# Minibinder variants against a Chitinophaga phosphatase

The target is a dual specificity phosphatase catalytic domain-containing protein from Chitinophaga.

Target sequence: MIQVFENLYVGTNTDCQQVTAGFATIHACKEPCHRQAVGYKGNLKASHPSYLMHLHGDRHLYLNMVDMDQELSPQYIHPIMERSMLFIERHIHDKKVLVHCNWGISRSPSIALLYMARKKALGNATYDMARNDFNAIYAAYTPGRGISGYMERYWANLLAI

Starting binder sequence: SIFKKYAGITDPIELERFFEEEVDKFDPKESKLYMKGRKKGYKIIEIFKNKDFQKELEKLRNQ

Predicted structure:
Amino acid sequence: MIQVFENLYVGTNTDCQQVTAGFATIHACKEPCHRQAVGYKGNLKASHPSYLMHLHGDRHLYLNMVDMDQELSPQYIHPIMERSMLFIERHIHDKKVLVHCNWGISRSPSIALLYMARKKALGNATYDMARNDFNAIYAAYTPGRGISGYMERYWANLLAI
Amino acid sequence: SIFKKYAGITDPIELERFFEEEVDKFDPKESKLYMKGRKKGYKIIEIFKNKDFQKELEKLRNQ
């Protein structure tokens, strides 16, 4: 895992399996994490209470996120990003916070990037400015078309959530 | 091989979903071809259609 901000880490599925009790963790991947934590196969129905996300205890937030090409719908992704910001802020003052996805290039670093931009740890006038600053800290950041298009389009809203 | 499963999928939405799930099954940082295509803005399915990438992916996933 790579530290990107005070008490904030970005990582992969390997890092998820190695964290200790001193961590609170966002699992930003449908496969395997959200699916296993909720206990379904295939696709969850939109009416299911854990459709977007599942909080397990206080320290595990599971997100139904796939690194897709289609620009993410704000009805789907806004609640995910908002809850992720609240989760990081809830824990970051007295724990280490890991945000991970499968391979640490798109979903999880996008969440960390937004938190840092909201804290003014990155230039935040545009998503492109924040992304450029973040790449200097996290060189592996290569967001998918879906999440990068969403973040660019809704950047002002995302800073205000 | 995953390409036999791909050949049997006729629904375009199901096909896109198939490749979106297949991306999570390998470390993309280990494939220069995948990362190059991604940085150039190619869709996941377009990268997977590259025959050189298909050979590389078969080696990565193996057997």

Every structure and outcome here is predicted by computation, and none is measured.

## 1. p.Arg38Trp

Q: The starting binder, our first parent, has no dependable placement on the target, so its Arg38 in helix 3 has no assignable contacts. What does p.Arg38Trp do?

A: The variant is inferior by the score. Its placement is also uncertain, so contacts cannot explain why.

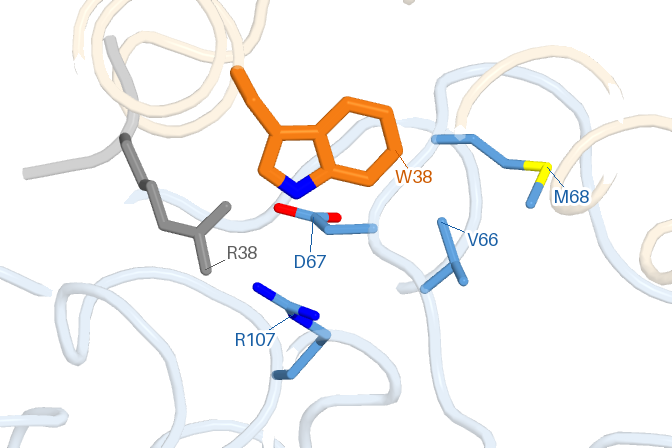
Binder p.Arg38Trp near target Val66, Asp67, Met68 and Arg107, with the parent overlaid on the variant's pose (old side chain gray, new orange, target residues blue). The close-ups each come from a single predicted structure, whose polar contacts are dashed; a bond that most other predictions lack is treated as absent in the text.

## 2. p.Arg17Gln

Q: Binder Arg17, in helix 2, also lacks known partners. What if p.Arg17Gln removes its charge?

A: The predicted effect is neutral. The pose stays unresolved, and the parent is kept.

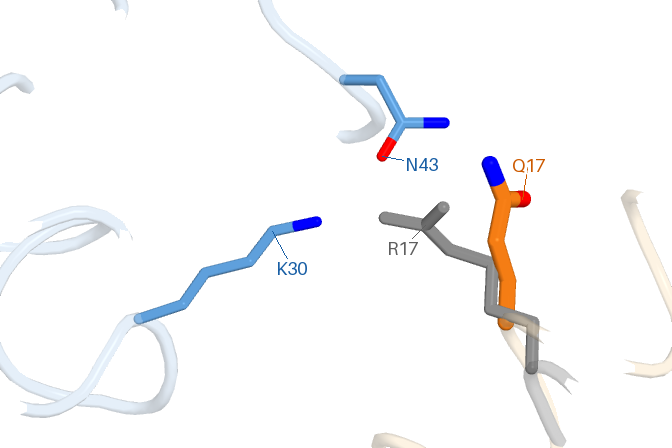
Binder p.Arg17Gln beside target Lys30 and Asn43.

## 3. p.Glu20Asp/p.Pro28Val

Q: In the same unplaced binder, what follows from shortening a helix 2 acid and replacing a helix 3 proline?

A: The pair is computed to be unfavorable, with no reliable interface to suggest a cause.

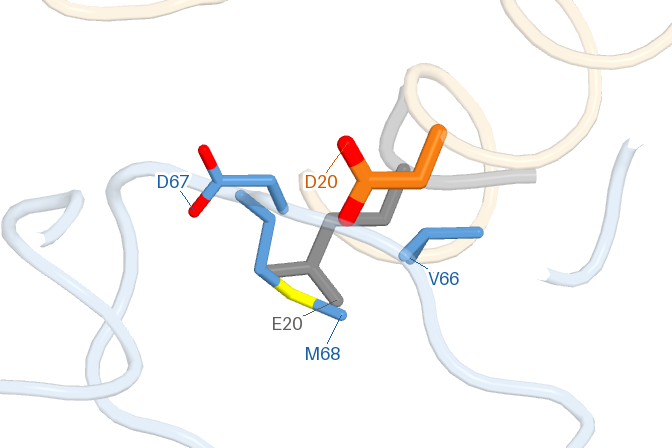
Binder p.Glu20Asp near target Val66, Asp67 and Met68, with the parent overlaid on the variant's pose.

## 4. p.Asp27Leu

Q: Binder Asp27 lies in a loop, its contacts undetermined. How does a hydrophobic leucine fare?

A: The predicted effect is negative. Docking remains too uncertain to supply a reason.

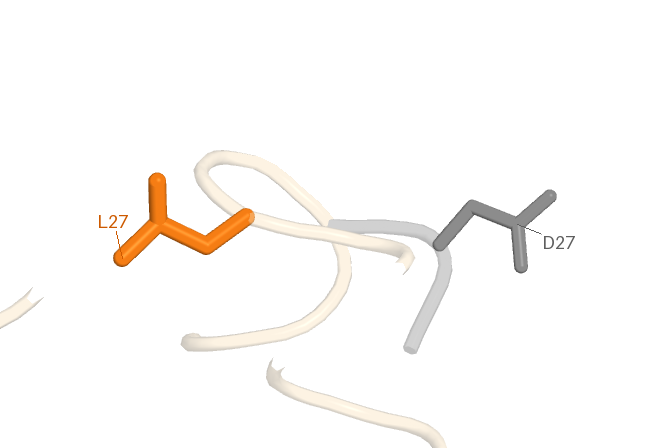
Binder p.Asp27Leu, with the parent overlaid on the variant's pose and no target residue near enough to draw.

## 5. p.Glu16Ser/p.Lys29Leu

Q: Binder Glu16 in helix 2 and Lys29 in helix 3 have no established partners. What if both lose their charges?

A: By the score, this variant is inferior. It too lacks a trustworthy pose to interpret.

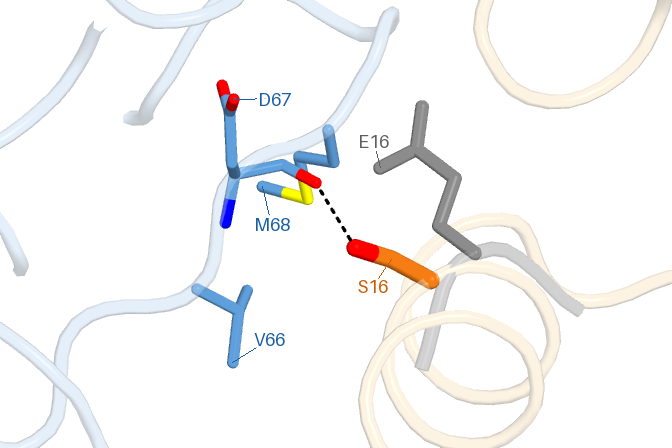
Binder p.Glu16Ser near target Val66, Asp67 and Met68, with the parent overlaid on the variant's pose.

## 6. p.Phe19Tyr/p.Glu20Ala

Q: In helix 2 of the still unplaced binder, Phe19 gains a hydroxyl and Glu20 shrinks to alanine. What happens?

A: The predicted effect is strongly positive, and this variant becomes the parent. In a now defined pose, binder Ala20 grazes target Val66, Asp67 and Met68, while Tyr19 makes no consistent target contact. Removing a long acid near target Asp67 may relieve crowding and repulsion, though neither replacement is tested alone.

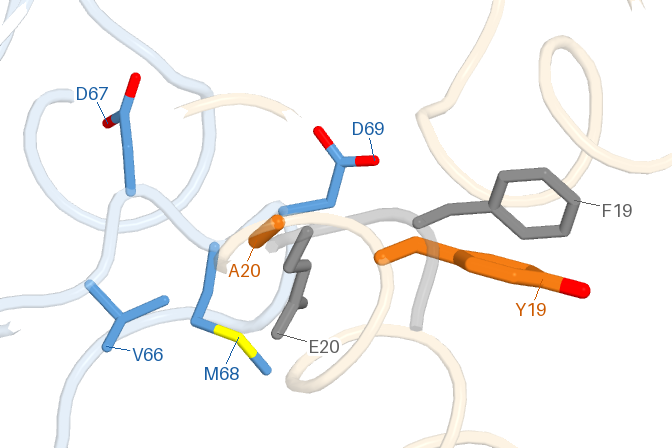
Binder p.Phe19Tyr/p.Glu20Ala with target Val66, Asp67, Met68 and Asp69.

## 7. p.Arg17His/p.Gly41Tyr

Q: Binder Arg17 rests against target Met68, near the similarly charged Lys30. Binder Gly41, in a loop, makes a backbone hydrogen bond to target Arg145. How do rings fare at both positions?

A: The variant is far inferior by the score, and its placement becomes uncertain. The loop may need glycine's flexibility, but histidine could also be responsible.

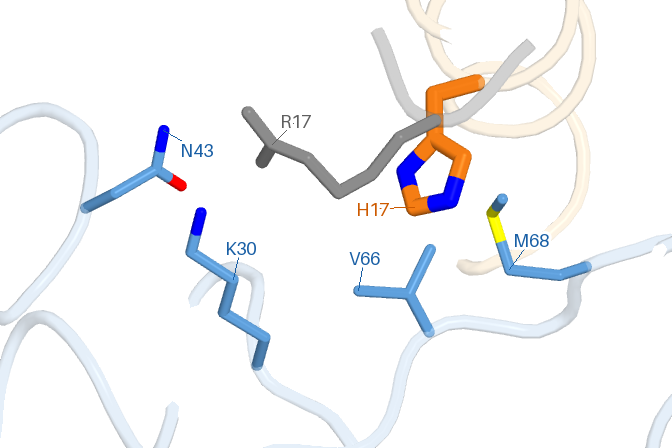
Binder p.Arg17His overlaid on the parent's pose, near target Lys30, Asn43, Val66 and Met68.

## 8. p.Glu16Trp/p.Gly41Asp

Q: Binder Glu16 lies against target Met68 and Asp69 and hydrogen-bonds to the backbone of Asp69 and Gln70. What if it becomes tryptophan while binder Gly41, partner of target Arg145, becomes aspartate?

A: This is computed to be highly unfavorable. No dependable pose remains, perhaps because tryptophan cannot reproduce glutamate's hydrogen bonds, or because the loop again loses glycine.

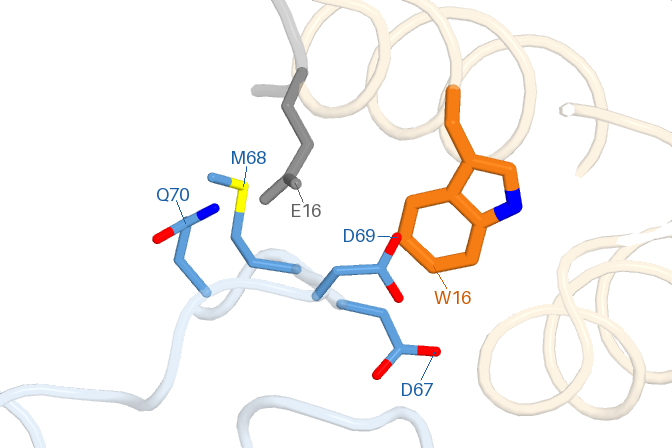
Binder p.Glu16Trp overlaid on the parent's pose, near target Asp67, Met68, Asp69 and Gln70.

## 9. p.Arg17Tyr/p.Asp24Leu

Q: Binder Arg17 touches target Met68. Further along helix 2, Asp24 forms a salt bridge with target Arg107 and a backbone hydrogen bond to Asn102. What do tyrosine and leucine do here?

A: The predicted effect is strongly negative, and the pose is unresolved. Leucine cannot keep the salt bridge, a plausible cost that cannot be separated from tyrosine's effect.

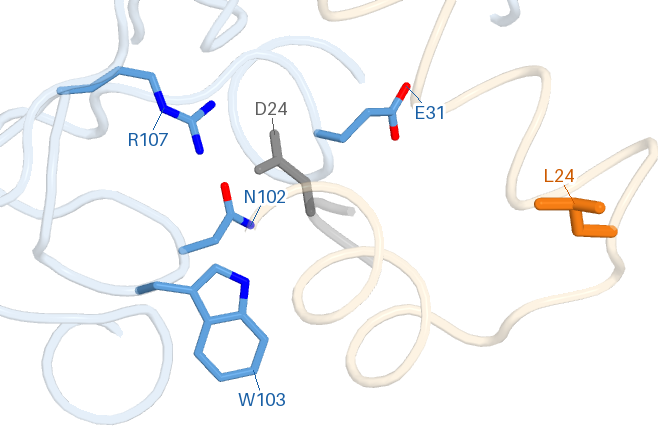
Binder p.Asp24Leu overlaid on the parent's pose, near target Glu31, Asn102, Trp103 and Arg107.

## 10. p.Glu16Ser/p.Ile44Val

Q: Binder Glu16 and helix 4 residue Ile44 both contact target Met68 and Asp69, with Glu16 placing acid beside acid. What if both shrink?

A: The pair is computed to be unfavorable. Binder Ser16 hydrogen-bonds to target Asp69, which binder Val44 still contacts and Lys43 and Ile45 now reach. However, both replaced positions lose target Met68, and glutamate's bonds to the target backbone disappear. Those losses probably outweigh the relief of repulsion.

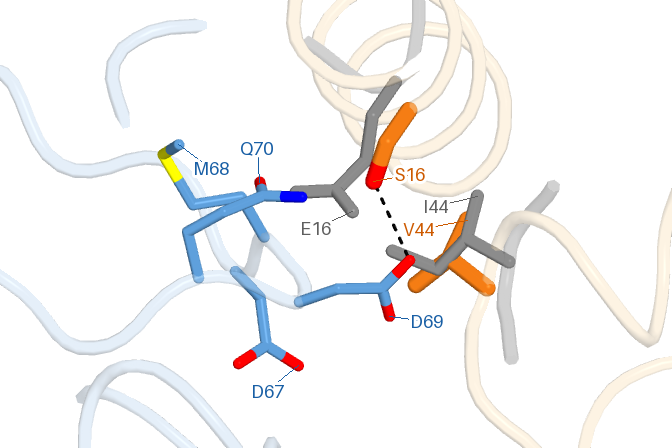
Binder p.Glu16Ser/p.Ile44Val with target Asp67, Met68, Asp69 and Gln70.

## 11. p.Arg17Gln/p.Asp27Thr

Q: Binder Arg17 sits by target Met68 and Lys30, while binder Asp27 brushes target Trp103. What comes of neutral, polar replacements?

A: The variant is superior by the score and becomes the parent. Binder Gln17 keeps target Met68 and hydrogen-bonds to Asn43, while binder Thr27 stays peripheral. Removing positive charge near target Lys30 plausibly helps. Since p.Arg17Gln alone was neutral in the starting binder, it may need a settled interface, or threonine may contribute.

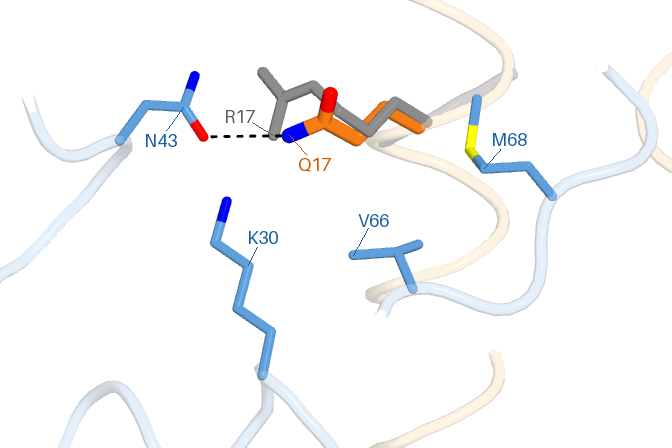
Binder p.Arg17Gln with target Lys30, Asn43, Val66 and Met68.

## 12. p.Val23Ile/p.Lys25Arg

Q: In binder helix 2, Val23 makes a backbone hydrogen bond to target Trp103, and Lys25 leans on target Glu31. Do conservative replacements matter?

A: The score is essentially unchanged, so the parent stays. Binder Ile23 keeps the backbone bond, and Arg25 gains a salt bridge with target Glu31. An added charge pair need not improve predicted binding.

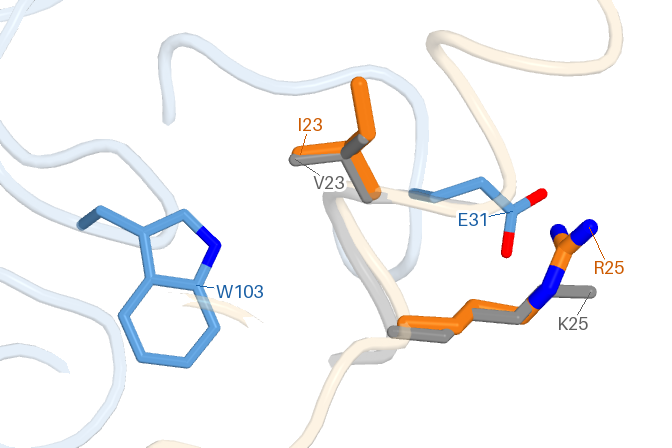
Binder p.Val23Ile/p.Lys25Arg with target Glu31 and Trp103.

## 13. p.Ala20Met/p.Glu21Ile

Q: Binder Ala20 skims target Val66, Asp67 and Met68, and binder Glu21 forms salt bridges with target Lys30 and Arg35. How do bulky hydrophobic residues fare?

A: They are computed to be highly unfavorable, leaving no reliable pose. Methionine may crowd the target loop, and isoleucine cannot pair with the basic residues.

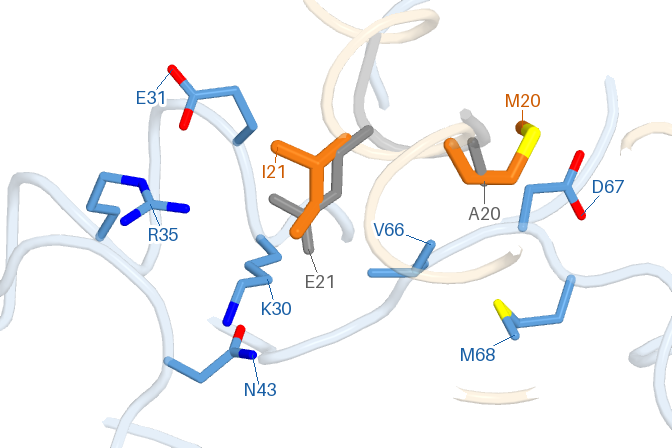
Binder p.Ala20Met/p.Glu21Ile with target Lys30, Arg35, Val66, Asp67 and Met68.

## 14. p.Ser31Phe

Q: Binder Ser31, in helix 3, touches target Trp103. What does phenylalanine do in its place?

A: The predicted effect is positive, and the replacement is carried forward. Binder Phe31 contacts both target Trp103 and Ile105, although binder Pro28 loses its contact with Trp103. The ring probably covers this hydrophobic patch better than a small polar group.

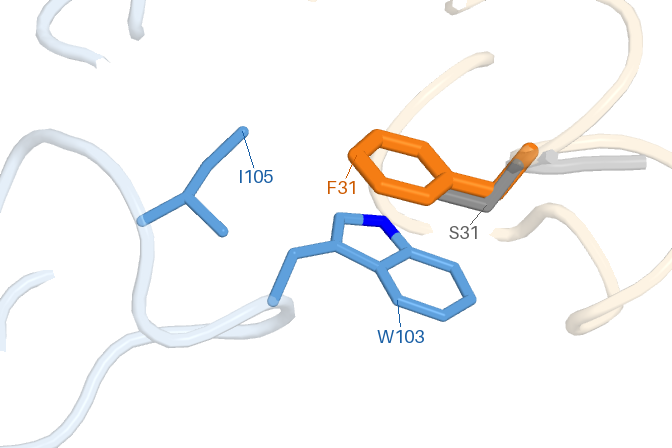
Binder p.Ser31Phe with target Trp103 and Ile105.

## 15. p.Asp24Asn

Q: Binder Asp24 contacts target Glu31 and Asn102 and pairs with Arg107. What if it keeps its shape but loses its charge?

A: The variant is inferior by the score. Binder Asn24 hydrogen-bonds to target Asn102, Arg107 and the Glu31 backbone, but the salt bridge is gone. This isolated replacement suggests that the charge itself matters.

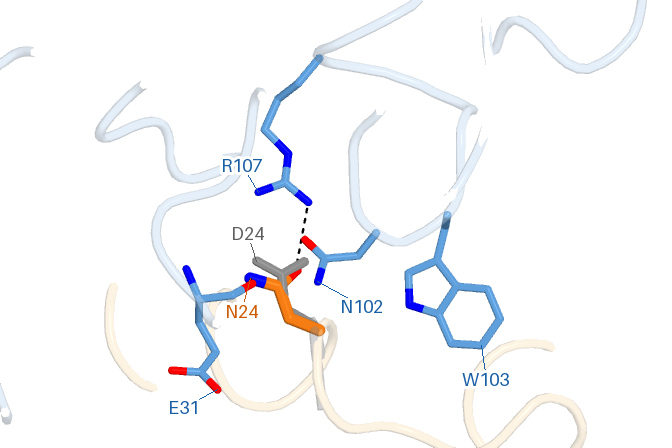
Binder p.Asp24Asn with target Glu31, Asn102, Trp103 and Arg107.

## 16. p.Val23Trp/p.Phe31Leu

Q: Binder Val23 has a backbone bond to target Trp103, and binder Phe31 covers target Trp103 and Ile105. What if the aromatic bulk moves to position 23?

A: A large negative effect is predicted. Binder Trp23 reaches target Asp67, Trp103 and Ile105, but binder Leu31 loses Ile105, and binder Arg38 switches its salt bridge from target Asp69 to Asp67. Tryptophan may shift the interface, or the missing phenylalanine may be the cost.

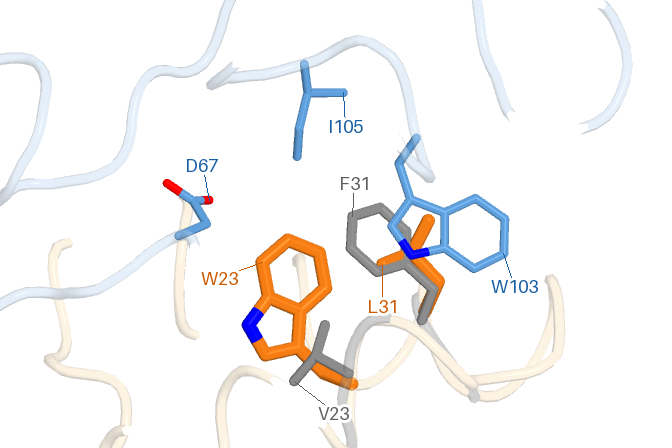
Binder p.Val23Trp/p.Phe31Leu with target Asp67, Trp103 and Ile105.

## 17. p.Asp24Asn/p.Phe26Tyr

Q: Binder Asp24 pairs with target Arg107, while binder loop residue Phe26 only grazes target Trp103. How do asparagine and tyrosine fare together?

A: By the score, the variant is far inferior. Binder Asn24 keeps target Asn102 but loses Arg107, and binder Glu21 loses its salt bridges to target Lys30 and Arg35. Because p.Asp24Asn alone costs less, tyrosine probably adds to the penalty in this combination.

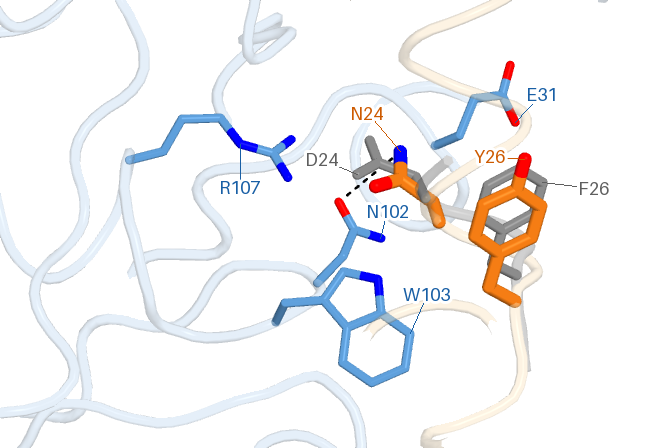
Binder p.Asp24Asn/p.Phe26Tyr with target Glu31, Asn102, Trp103 and Arg107.

## 18. p.Ala20Ser/p.Arg38Pro

Q: Binder Ala20 lightly meets the target loop around Asp67, and binder Arg38 pairs with target Asp69 near the positive Arg145. What do serine and proline bring?

A: The pair is computed to be highly unfavorable. Binder Ser20 hydrogen-bonds to the target Asp67 backbone, but binder Pro38 makes no lasting contact. The lost salt bridge and proline's tendency to disrupt helices are plausible causes, though serine may contribute.

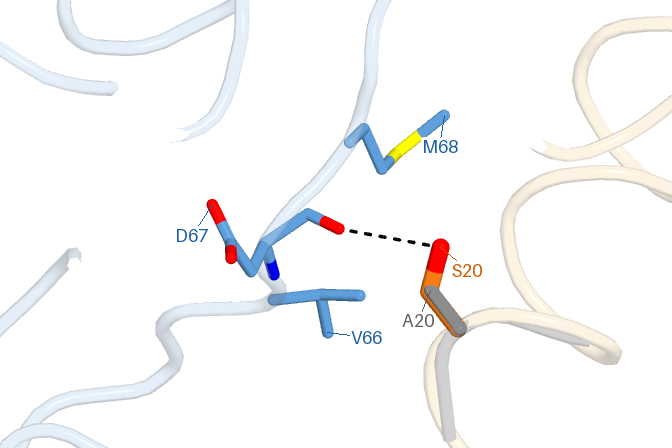
Binder p.Ala20Ser with target Val66, Asp67 and Met68.

## What this target wants from a binder

The best design is variant 14, carrying p.Arg17Gln/p.Phe19Tyr/p.Glu20Ala/p.Asp27Thr/p.Ser31Phe. It is far superior to the start by the score, with a confidently predicted interface.

Final binder sequence: SIFKKYAGITDPIELEQFYAEEVDKFTPKEFKLYMKGRKKGYKIIEIFKNKDFQKELEKLRNQ

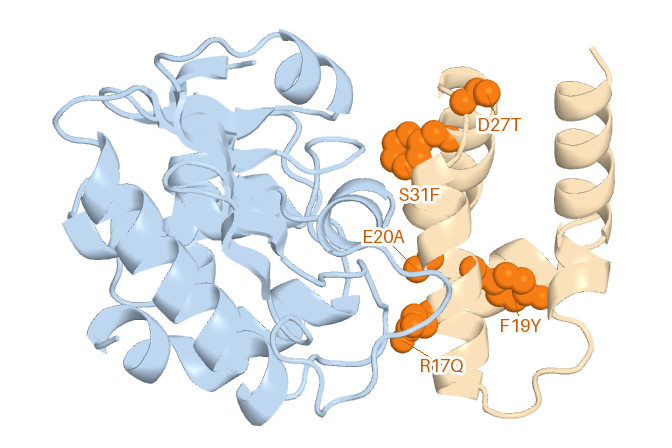
The final complex, with the target pale blue, the binder pale orange and side chains that differ from the start as orange spheres.

The predictions favor a binder whose helix 2 matches the charges on a target surface made mostly of loops. Binder Glu21 meets target Lys30 and Arg35, and binder Asp24 meets target Arg107. They also favor a long Glu16 reaching the target backbone, a neutral, polar Gln17 and a small Ala20, although that evidence comes from paired replacements.

Beyond this helix, the predictions favor aromatic binder Phe31 against target Trp103 and Ile105. The modelled interface also uses binder Arg38 to pair with target Asp69, binder Gly41 to meet target Arg145, and hydrophobic binder Ile44 against target Met68.

The predictions disfavor neutralizing binder Asp24, as well as combinations that remove Glu21 or Gly41, put methionine at position 20 or tryptophan at 23, or place proline at 38. Here, new contacts seldom appear to repay the loss of well-matched ones.